Designing a minibinder against flagellar FliJ

The target is the flagellar protein FliJ from an unclassified member of the Ignavibacteriota, or possibly one domain of it.

Target sequence: MAKKFNFKLDTVLRLRSDKTEEAKTELQLIIRKRIEKEQLIEEQFAKLAKHNLTRTEHKKLEEIQAFYYHKEFINEEIKKLKMELDNLLDIENLKRNKYNEALKEEKILLKLKEKKKSEFIADIERKEQLELDEIAIRQYTNKLTNV

The binder is a helical miniprotein of 69 residues.

Starting design: SMSFRERILRRLERRIQAYQKAVAVLMRAKIESGGPNPEADQAAVDELQAAGVPQAQILMAQKEVRKDD

Predicted structure:
């Protein structure tokens, strides 16, 4: 088998594969940032739960006022983090759509390449069978003339 | 038809609720015991496990409660 399969759109396929990988990397970065933000939110809710359980330890007006001031501080931090999470979720959705579209475009060419490869292999097998048939016919014909 | 956003936020809310429950149970055990108490802590962990709280949240809650020890 002297000839190798050559897919005419390999350069375009490589560019689409590079685009898909770039979009995947961008998506993975945003996912990491989203997970980090989720962890920060979880930590604040844990602080809030723990803080709430200390309420009964405070008996002086000053201590009660400081307790509610700190509780409000934690609640405001949670609000800020939730807003940041919402923004990250919007960005993640956009990056996921970009990745999915790039992957779809790459898969179209991958499927075309597999189809062309199958056609190439089938054509090689057809040509090889025709060559074998010609050899067999020649050998049979030679037998008839020699004997 | 739950969107990707809704799935993430619902998962986060479940994790937060489990984590807050674990902190509350462990802190109450510590407060009622007058301080750190290994037997009370283990009973609290057993209660959380029986309630179906994931081990990850229990471990995080133990770490958080022990910061004041």
């Amino acid at each position: 088998m002297a000839k190798k399969f050559n897919f005419k759109l390999d350069t375009v396929l490589r560019l689409r594969s590079d685009k898909t990988e770039e979009a995947k990397t961008e998506l993975q970065l945003i996912i990491r940032k989203r997970i980090e933000k989720e962890q920060l939110i979880e930590e604040q809710f844990a602080k809030l739960a723990k803080h709430n359980l200390t309420r009964t330890e405070h008996k002086k007006l000053e201590e009660i006022q400081a307790f509610y001031y700190h509780k409000e501080f934690i609640n405001e931090e949670i609000k800020k983090l939730k807003m940041e999470l919402d923004n990250l979720l919007d960005i993640e959705n956009l990056k996921r759509n970009k990745y999915n579209e790039a992957l779809k475009e790459e898969k179209i060419l991958l499927k075309l390449k597999e189809k062309k490869k199958s056609e190439f292999i089938a054509d090689i097998e057809r040509k090889e069978q025709l060559e074998l048939d010609e050899i067999a016919i020649r050998q049979y014909t030679n037998k008839l003339t020699n004997v | 038809s739950m969107s990707f956003r809704e799935r993430i936020l619902r998962r986060l809310e479940r994790r937060i609720q489990a984590y807050q429950k674990a902190v509350a149970v462990l802190m109450r055990a510590k407060i009622e015991s007058g301080g750190p108490n290994p037997e009370a802590d283990q009973a609290a962990v057993d209660e959380l496990q029986a309630a179906g709280v994931p081990q990850a949240q229990i471990l995080m809650a133990q770490k958080e409660v022990r910061k004041d020890d």

The site lies along the target's helices. It combines acidic residues (E38, E42, D86, D90, E92), basic ones (R34, K47, K50, R96) and nonpolar ones (F45, A46, A49, L53, L89). The binder's first helix makes most of the starting contacts, with help from its third. Nothing here is measured: structures and binding effects alike are computational predictions.

Each variant is built on, and compared with, the best design so far, called the reference. All changes are to the binder.

1. For the F4R/A56Q variant, binding to the target probably improves. Binder F4 lies against target E92, whereas arginine here leans on target R96, despite their like charges. Position 56, in the third helix, has no lasting target contact before or after. These contacts do not explain the gain, and neither change can be credited alone. Both enter the reference.

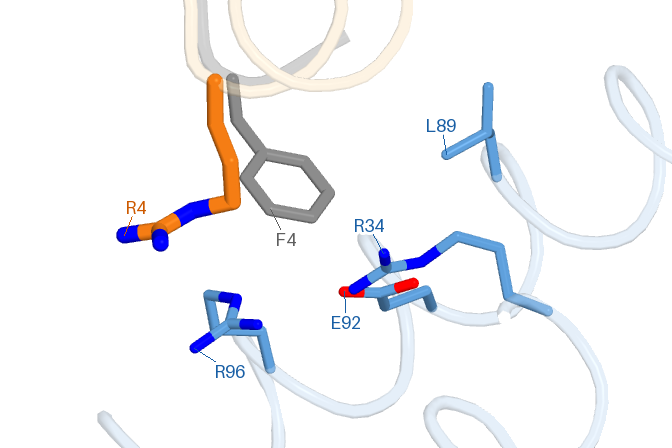
F4R near target R34, L89, E92 and R96, with the old side chain gray, the new one orange and target residues blue. In every panel, a dashed line is a polar contact in that particular model; only those that persist from model to model count as bonds in the text.

2. When you put L9I/E64V into the binder, predicted affinity holds. Isoleucine takes over leucine's nonpolar contact with target L89. Valine 64 lies against target A46 and K50 and keeps a backbone hydrogen bond to K50. That lysine loses its salt bridges to binder E64 and D68 but gains a backbone hydrogen bond from binder K67, which may compensate. The reference stays.

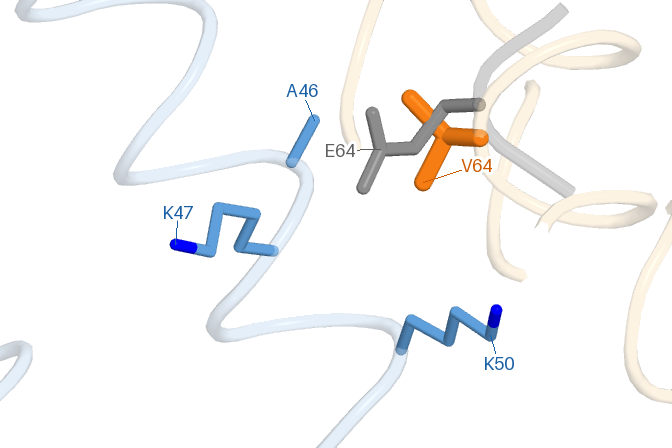
E64V beside target A46, K47 and K50.

3. What the E64V/D68N variant does to predicted binding, relative to the reference, is essentially nothing. Both acids that pair with target K50 are gone, and binder N68 only grazes it. Valine again rests on target A46 and K50, with backbone hydrogen bonds from binder positions 64 and 67. The salt bridges seem dispensable, but neither change is kept.

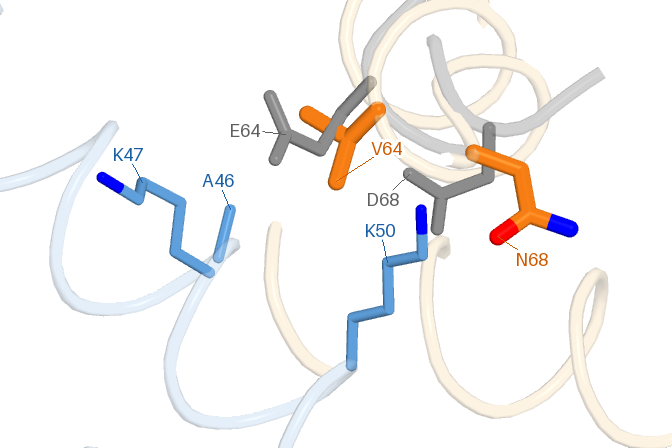
E64V and D68N with target A46, K47 and K50.

4. The pair M27A/K67E is predicted to be strongly unfavorable for binding. Binder M27, in the first helix, lies across target K50 and L53, while the much shorter alanine scarcely reaches L53. Position 67 only brushes target K50 with either charge. Lost nonpolar contact is the likelier cause, though the charge reversal may contribute. Both are discarded.

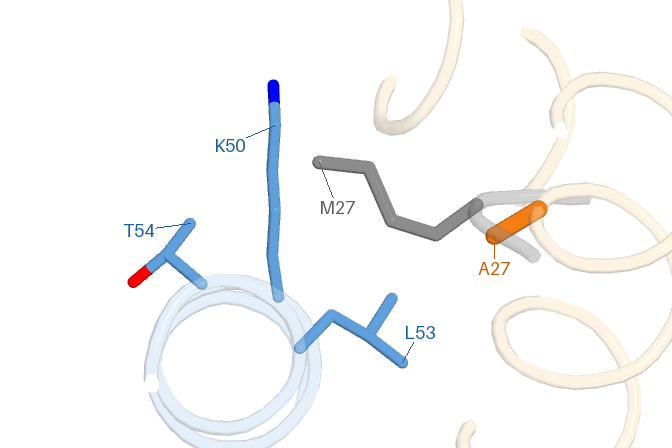
M27A facing target K50, L53 and T54.

5. Once E64Q/V65I is made, the binder is expected to grip the target more loosely than the reference does. Glutamine 64 rests on target A46, giving up glutamate's salt bridge and backbone hydrogen bond to target K50. Position 65, previously a marginal contact, now makes a backbone bond to K50. Since valine 64 manages without the charge, this rearrangement may matter more than the missing salt bridge. The reference stands.

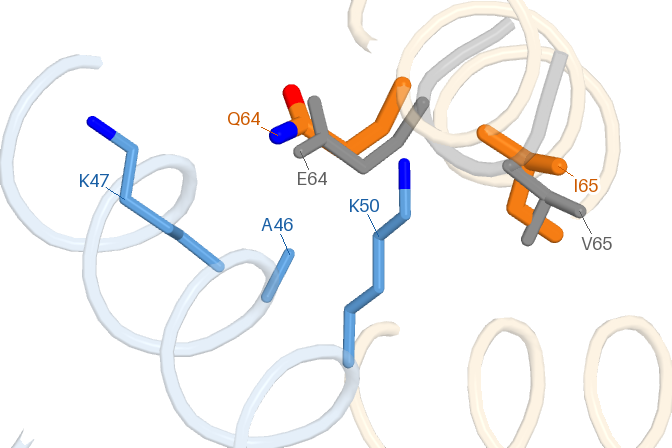
E64Q and V65I near target A46, K47 and K50.

6. Versus the reference, the R15I/I16G variant is probably a far weaker binder. Binder R15 forms salt bridges with target E38 and E42; isoleucine merely touches E42. Binder I16 covers target E42 and F45, and glycine hardly reaches F45. A few contacts appear elsewhere, but binder I8 and L9 lose target L89. Glycine removes a side chain and tends to destabilize helices, so it may disturb the whole first helix. The pair is dropped.

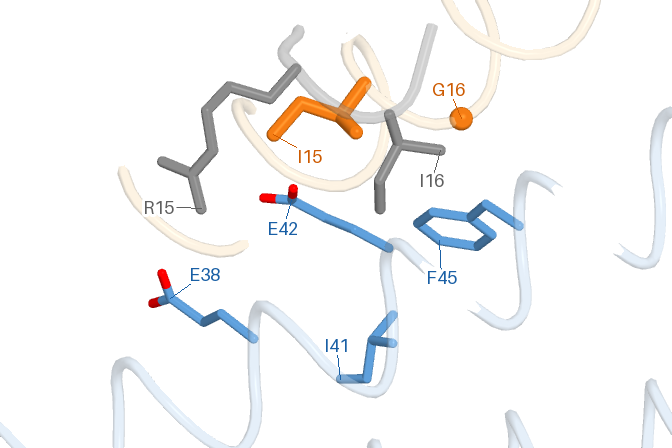
R15I and I16G opposite target E38, I41, E42 and F45.

7. For the R5Y/M27F variant, binding probably deteriorates sharply. Tyrosine 5 keeps contact with target L89 but trades salt bridges to target D86 and D90 for a hydrogen bond to D86. Phenylalanine 27 retains methionine's partners, target K50 and L53, and adds T54. Rigid rings may fit less well than the flexible chains they replace, though the contacts do not show which change is responsible. Neither is adopted.

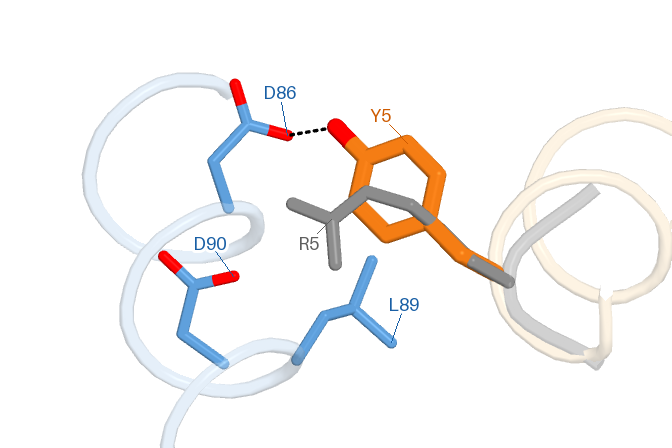
R5Y beside target D86, L89 and D90.

8. When you put L9F/R15H into the binder, predicted affinity falls steeply. Phenylalanine 9 reaches target L85 as well as L89. Histidine 15, shorter than arginine and mostly uncharged, loses both salt bridges and barely meets target E42, while binder R11 pairs with target E38. Crowding at position 9, poor contact at 15, or both could account for the loss. The reference is unchanged.

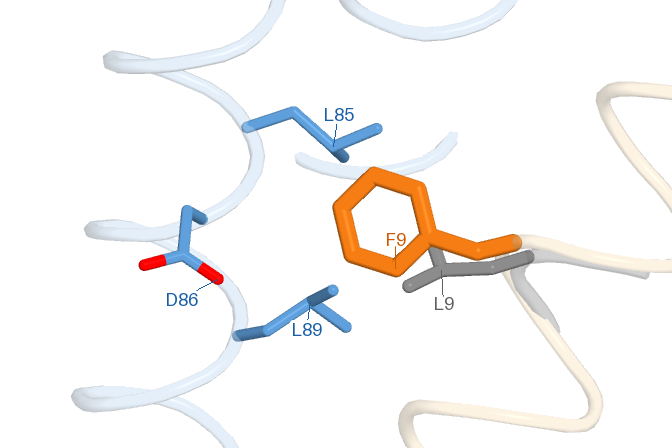
L9F near target L85, D86 and L89.

9. What the Y19L/D46A variant does to predicted binding is improve it. Leucine 19 lies on target E42 and A46, as tyrosine does. Binder position 46, in the second helix, has no steady target contact either way. The third helix gains contacts: binder Q57 hydrogen-bonds to target E42, binder M60 rests on that same residue, and binder E64 reaches target K47. Meanwhile, binder I16 loses target E42 and binder Q20 loses target F45. The smaller leucine may let the third helix approach, and alanine may stabilize its own helix, but the effects are not separated. Both changes join the reference.

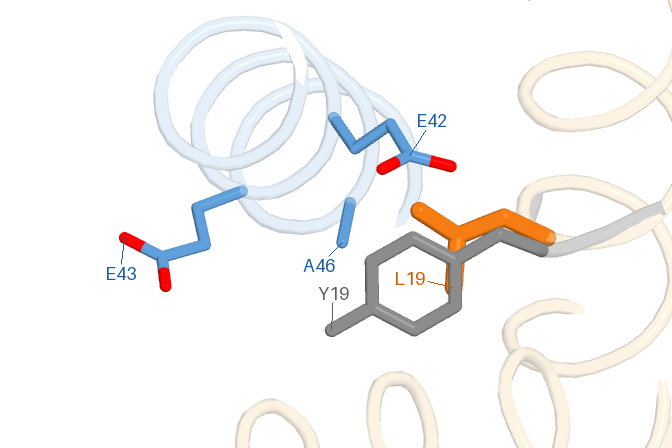
Y19L with target E42, E43 and A46.

10. The pair R11N/E64Q has no clear effect on predicted binding. Asparagine 11 removes a positive charge near target R34 but makes no lasting contact. Glutamine 64 loses the salt bridge to target K50, as does binder D68, yet keeps its backbone bond to K50 and its contacts with target A46, K47 and K50. Glutamine is thus tolerated in this setting, though neither change is kept.

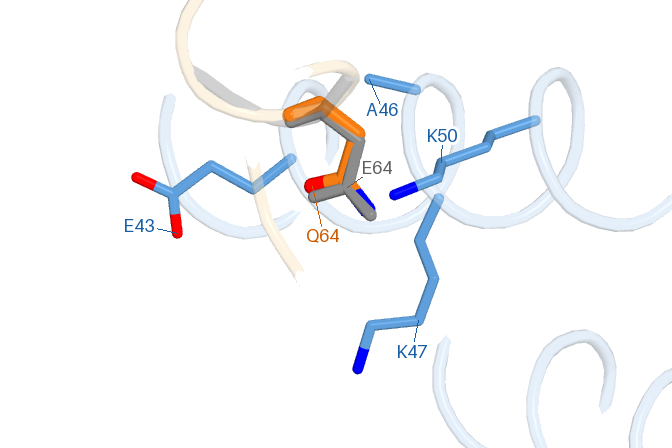
E64Q among target E43, A46, K47 and K50.

11. Once L19E/E64G is made, the binder is expected to grip far more loosely. No reliable bound arrangement emerges, so only the old contacts guide us. Glutamate would replace a leucine lying against the acidic target E42, inviting repulsion. Glycine would remove the side chain that covers target A46, K47 and K50. Either could be costly, and both are discarded.

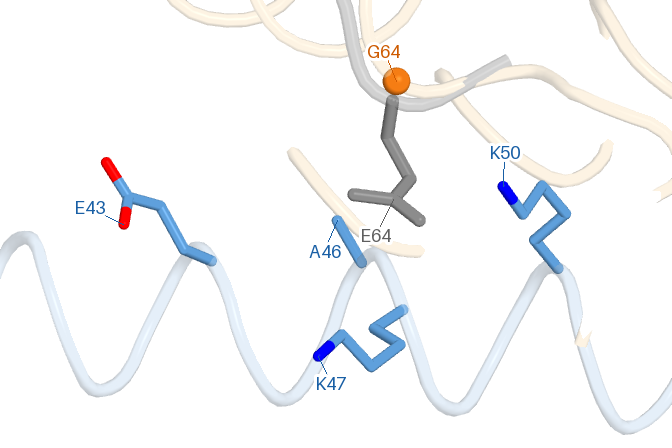
E64G laid onto the reference's pose, with target E43, A46, K47 and K50.

12. Versus the reference, the I8V/I31L variant is probably an equally good binder. Valine 8 keeps isoleucine's contacts with target R34 and L89, so a slightly smaller nonpolar group appears sufficient. Position 31 goes from no steady contact to just brushing target L53 and E57. The reference stays.

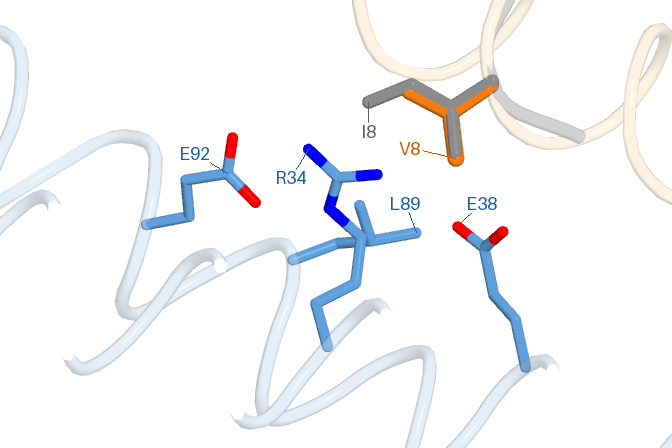
I8V near target R34, E38, L89 and E92.

13. For the R4G/L12Y variant, binding probably deteriorates greatly. Glycine 4 loses the contact with target R96. Binder L12 sits on target E38 and E42, whereas the larger tyrosine meets target E38, I41 and L85, and the binder shifts on the target. The ring may be too bulky for the original fit, although glycine could also loosen the start of the helix. Neither is retained.

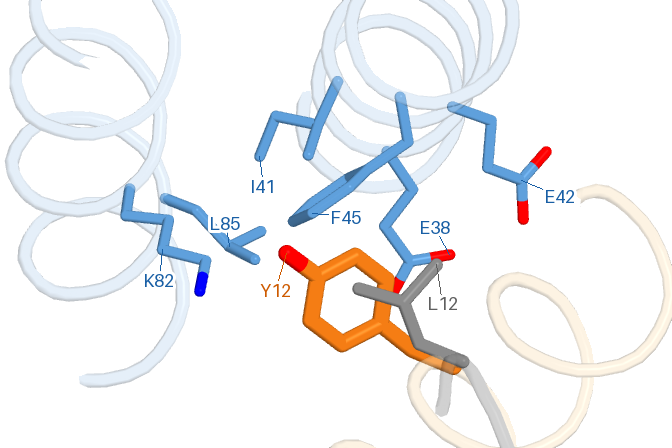
L12Y among target E38, I41, E42, F45, K82 and L85.

14. When you put R4I/L9E into the binder, predicted affinity holds. Isoleucine 4 keeps the contact with target R96 without the like charge. Glutamate 9 still lies on target L89 but brings a negative charge near target D86. One repulsion may simply replace another, or both positions may be permissive. The reference remains.

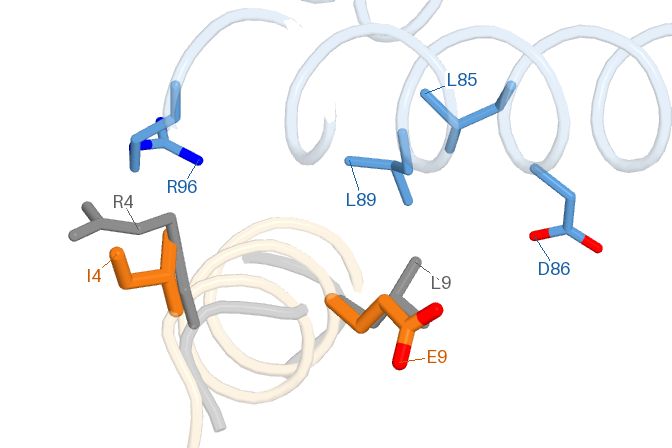
L9E and R4I with target L85, D86, L89 and R96.

15. What the Q56E/E64R variant does to predicted binding is essentially nothing. Position 56 loses a faint contact with target Q39. Arginine 64 reverses the charge yet keeps the contacts with target A46, K47 and K50 and the backbone bond. Binder R15, Q57 and D68 each lose a polar interaction, while binder I16 and Q20 regain contacts. Packing appears to matter more than charge at position 64. The changes are not kept.

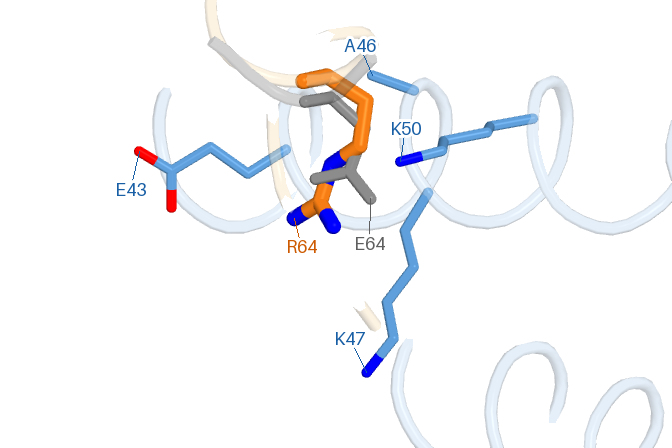
E64R beside target E43, A46, K47 and K50.

16. The pair R11Q/Q57H is predicted to be neutral for binding. Glutamine 11 removes the like charge near target R34 and finds no steady partner. Histidine 57 gives up the hydrogen bond to target E42, while binder Q20 recovers its hold on target F45. The bond from position 57 therefore looks replaceable. The reference stands.

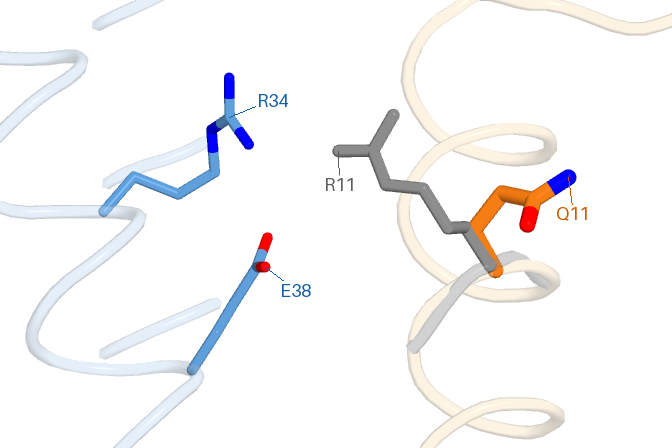
R11Q near target R34 and E38.

17. Once R15M/V65A is made, the binder is expected to hold the target much more loosely. The modelled complex is too uncertain to read new contacts from. Methionine cannot form arginine's salt bridges with target E38 and E42. Binder V65 only grazes target K50, but shortening it might affect the binder's own packing. The cause is unresolved, and the pair is dropped.

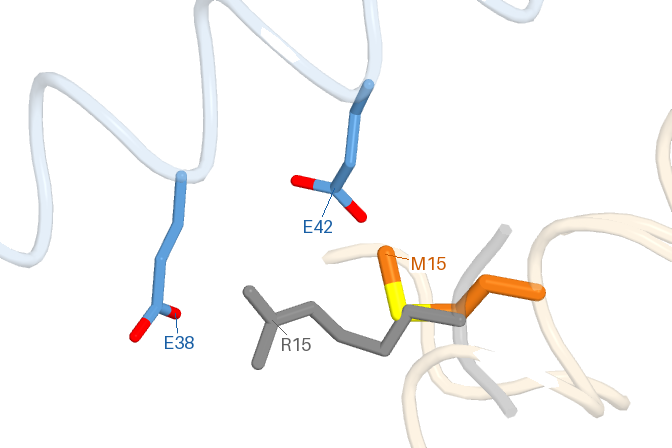
R15M laid onto the reference's pose, with target E38 and E42.

18. Versus the reference, the R15V/E64I variant probably binds equally well. Valine 15 loses both salt bridges but still touches target E42. Isoleucine 64 keeps the packing and backbone bond, without the salt bridge to target K50. Binder L12, I16 and Q20 gain contacts as Q57, M60 and D68 lose them. Arginine 15 is therefore not indispensable, and its lost charge alone may not explain the earlier declines. The reference stays.

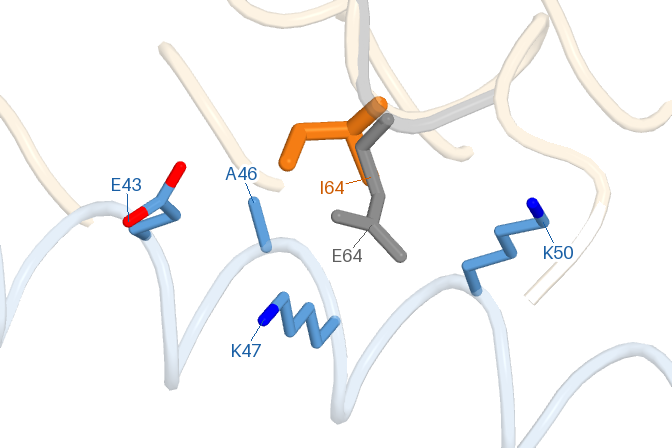
E64I among target E43, A46, K47 and K50.

19. For the R5Q/R11E variant, binding probably persists unchanged. Glutamine 5 loses the salt bridges to target D86 and D90, but stays against target L89 and hydrogen-bonds to its backbone. Glutamate 11 makes no steady contact, even with the oppositely charged target R34. A flexible polar side chain seems adequate at position 5. Neither change is carried forward.

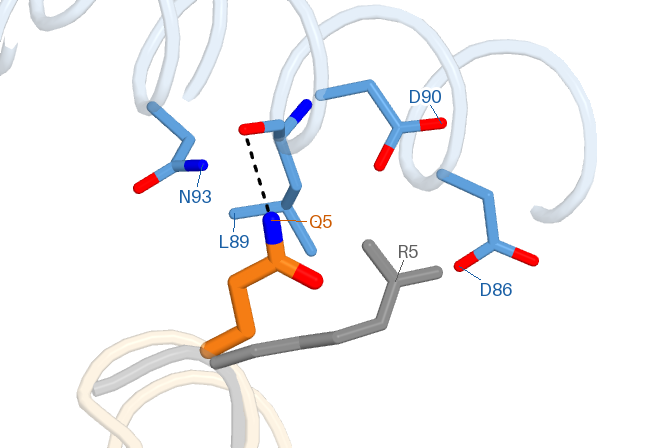
R5Q near target D86, L89, D90 and N93.

The best design is variant 9, carrying F4R/A56Q/Y19L/D46A. It is predicted to bind far better than the starting design, with a confidently modelled interface.

Final design: SMSRRERILRRLERRIQALQKAVAVLMRAKIESGGPNPEADQAAVAELQAAGVPQQQILMAQKEVRKDD

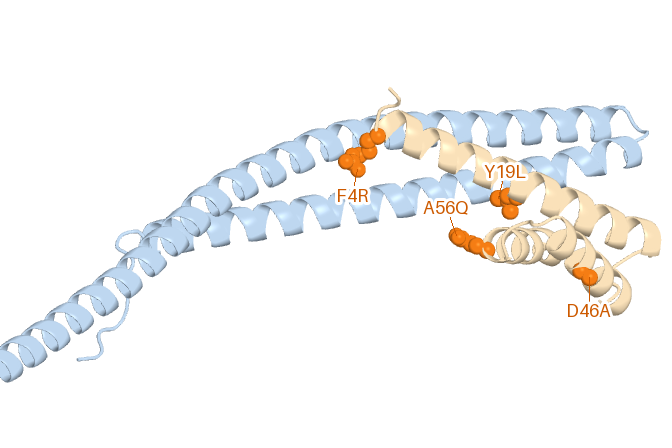
The whole final complex, with the target pale blue, the binder pale orange and side chains that differ from the start as orange spheres.

What does this target want? The predictions favor a first helix with medium-sized, mostly nonpolar side chains along its binding face, though paired changes make each assignment an inference. Binder positions 8 and 9 cover target L89, with some freedom of choice. Binder L12 lies on target E38 and E42, I16 on F45, L19 on E42 and A46, and M27 on K50 and L53. In the third helix, position 64 appears to need a side chain that covers target A46, K47 and K50, whatever its charge.

Charge pairs look more negotiable. Arginines at binder positions 5 and 15 complement the target's acids and are sensible defaults, but each can be replaced in some setting without predicted loss, as can binder D68. Binder position 11 accepts varied polar residues.

The predictions discourage glycine at binder positions 4, 16 and 64, aromatic rings at 5, 9, 12, 15 and 27, alanine at 27, and an acid at 19 beside target E42. Changes at binder position 65 also warrant caution, since both appear in variants predicted to bind more weakly.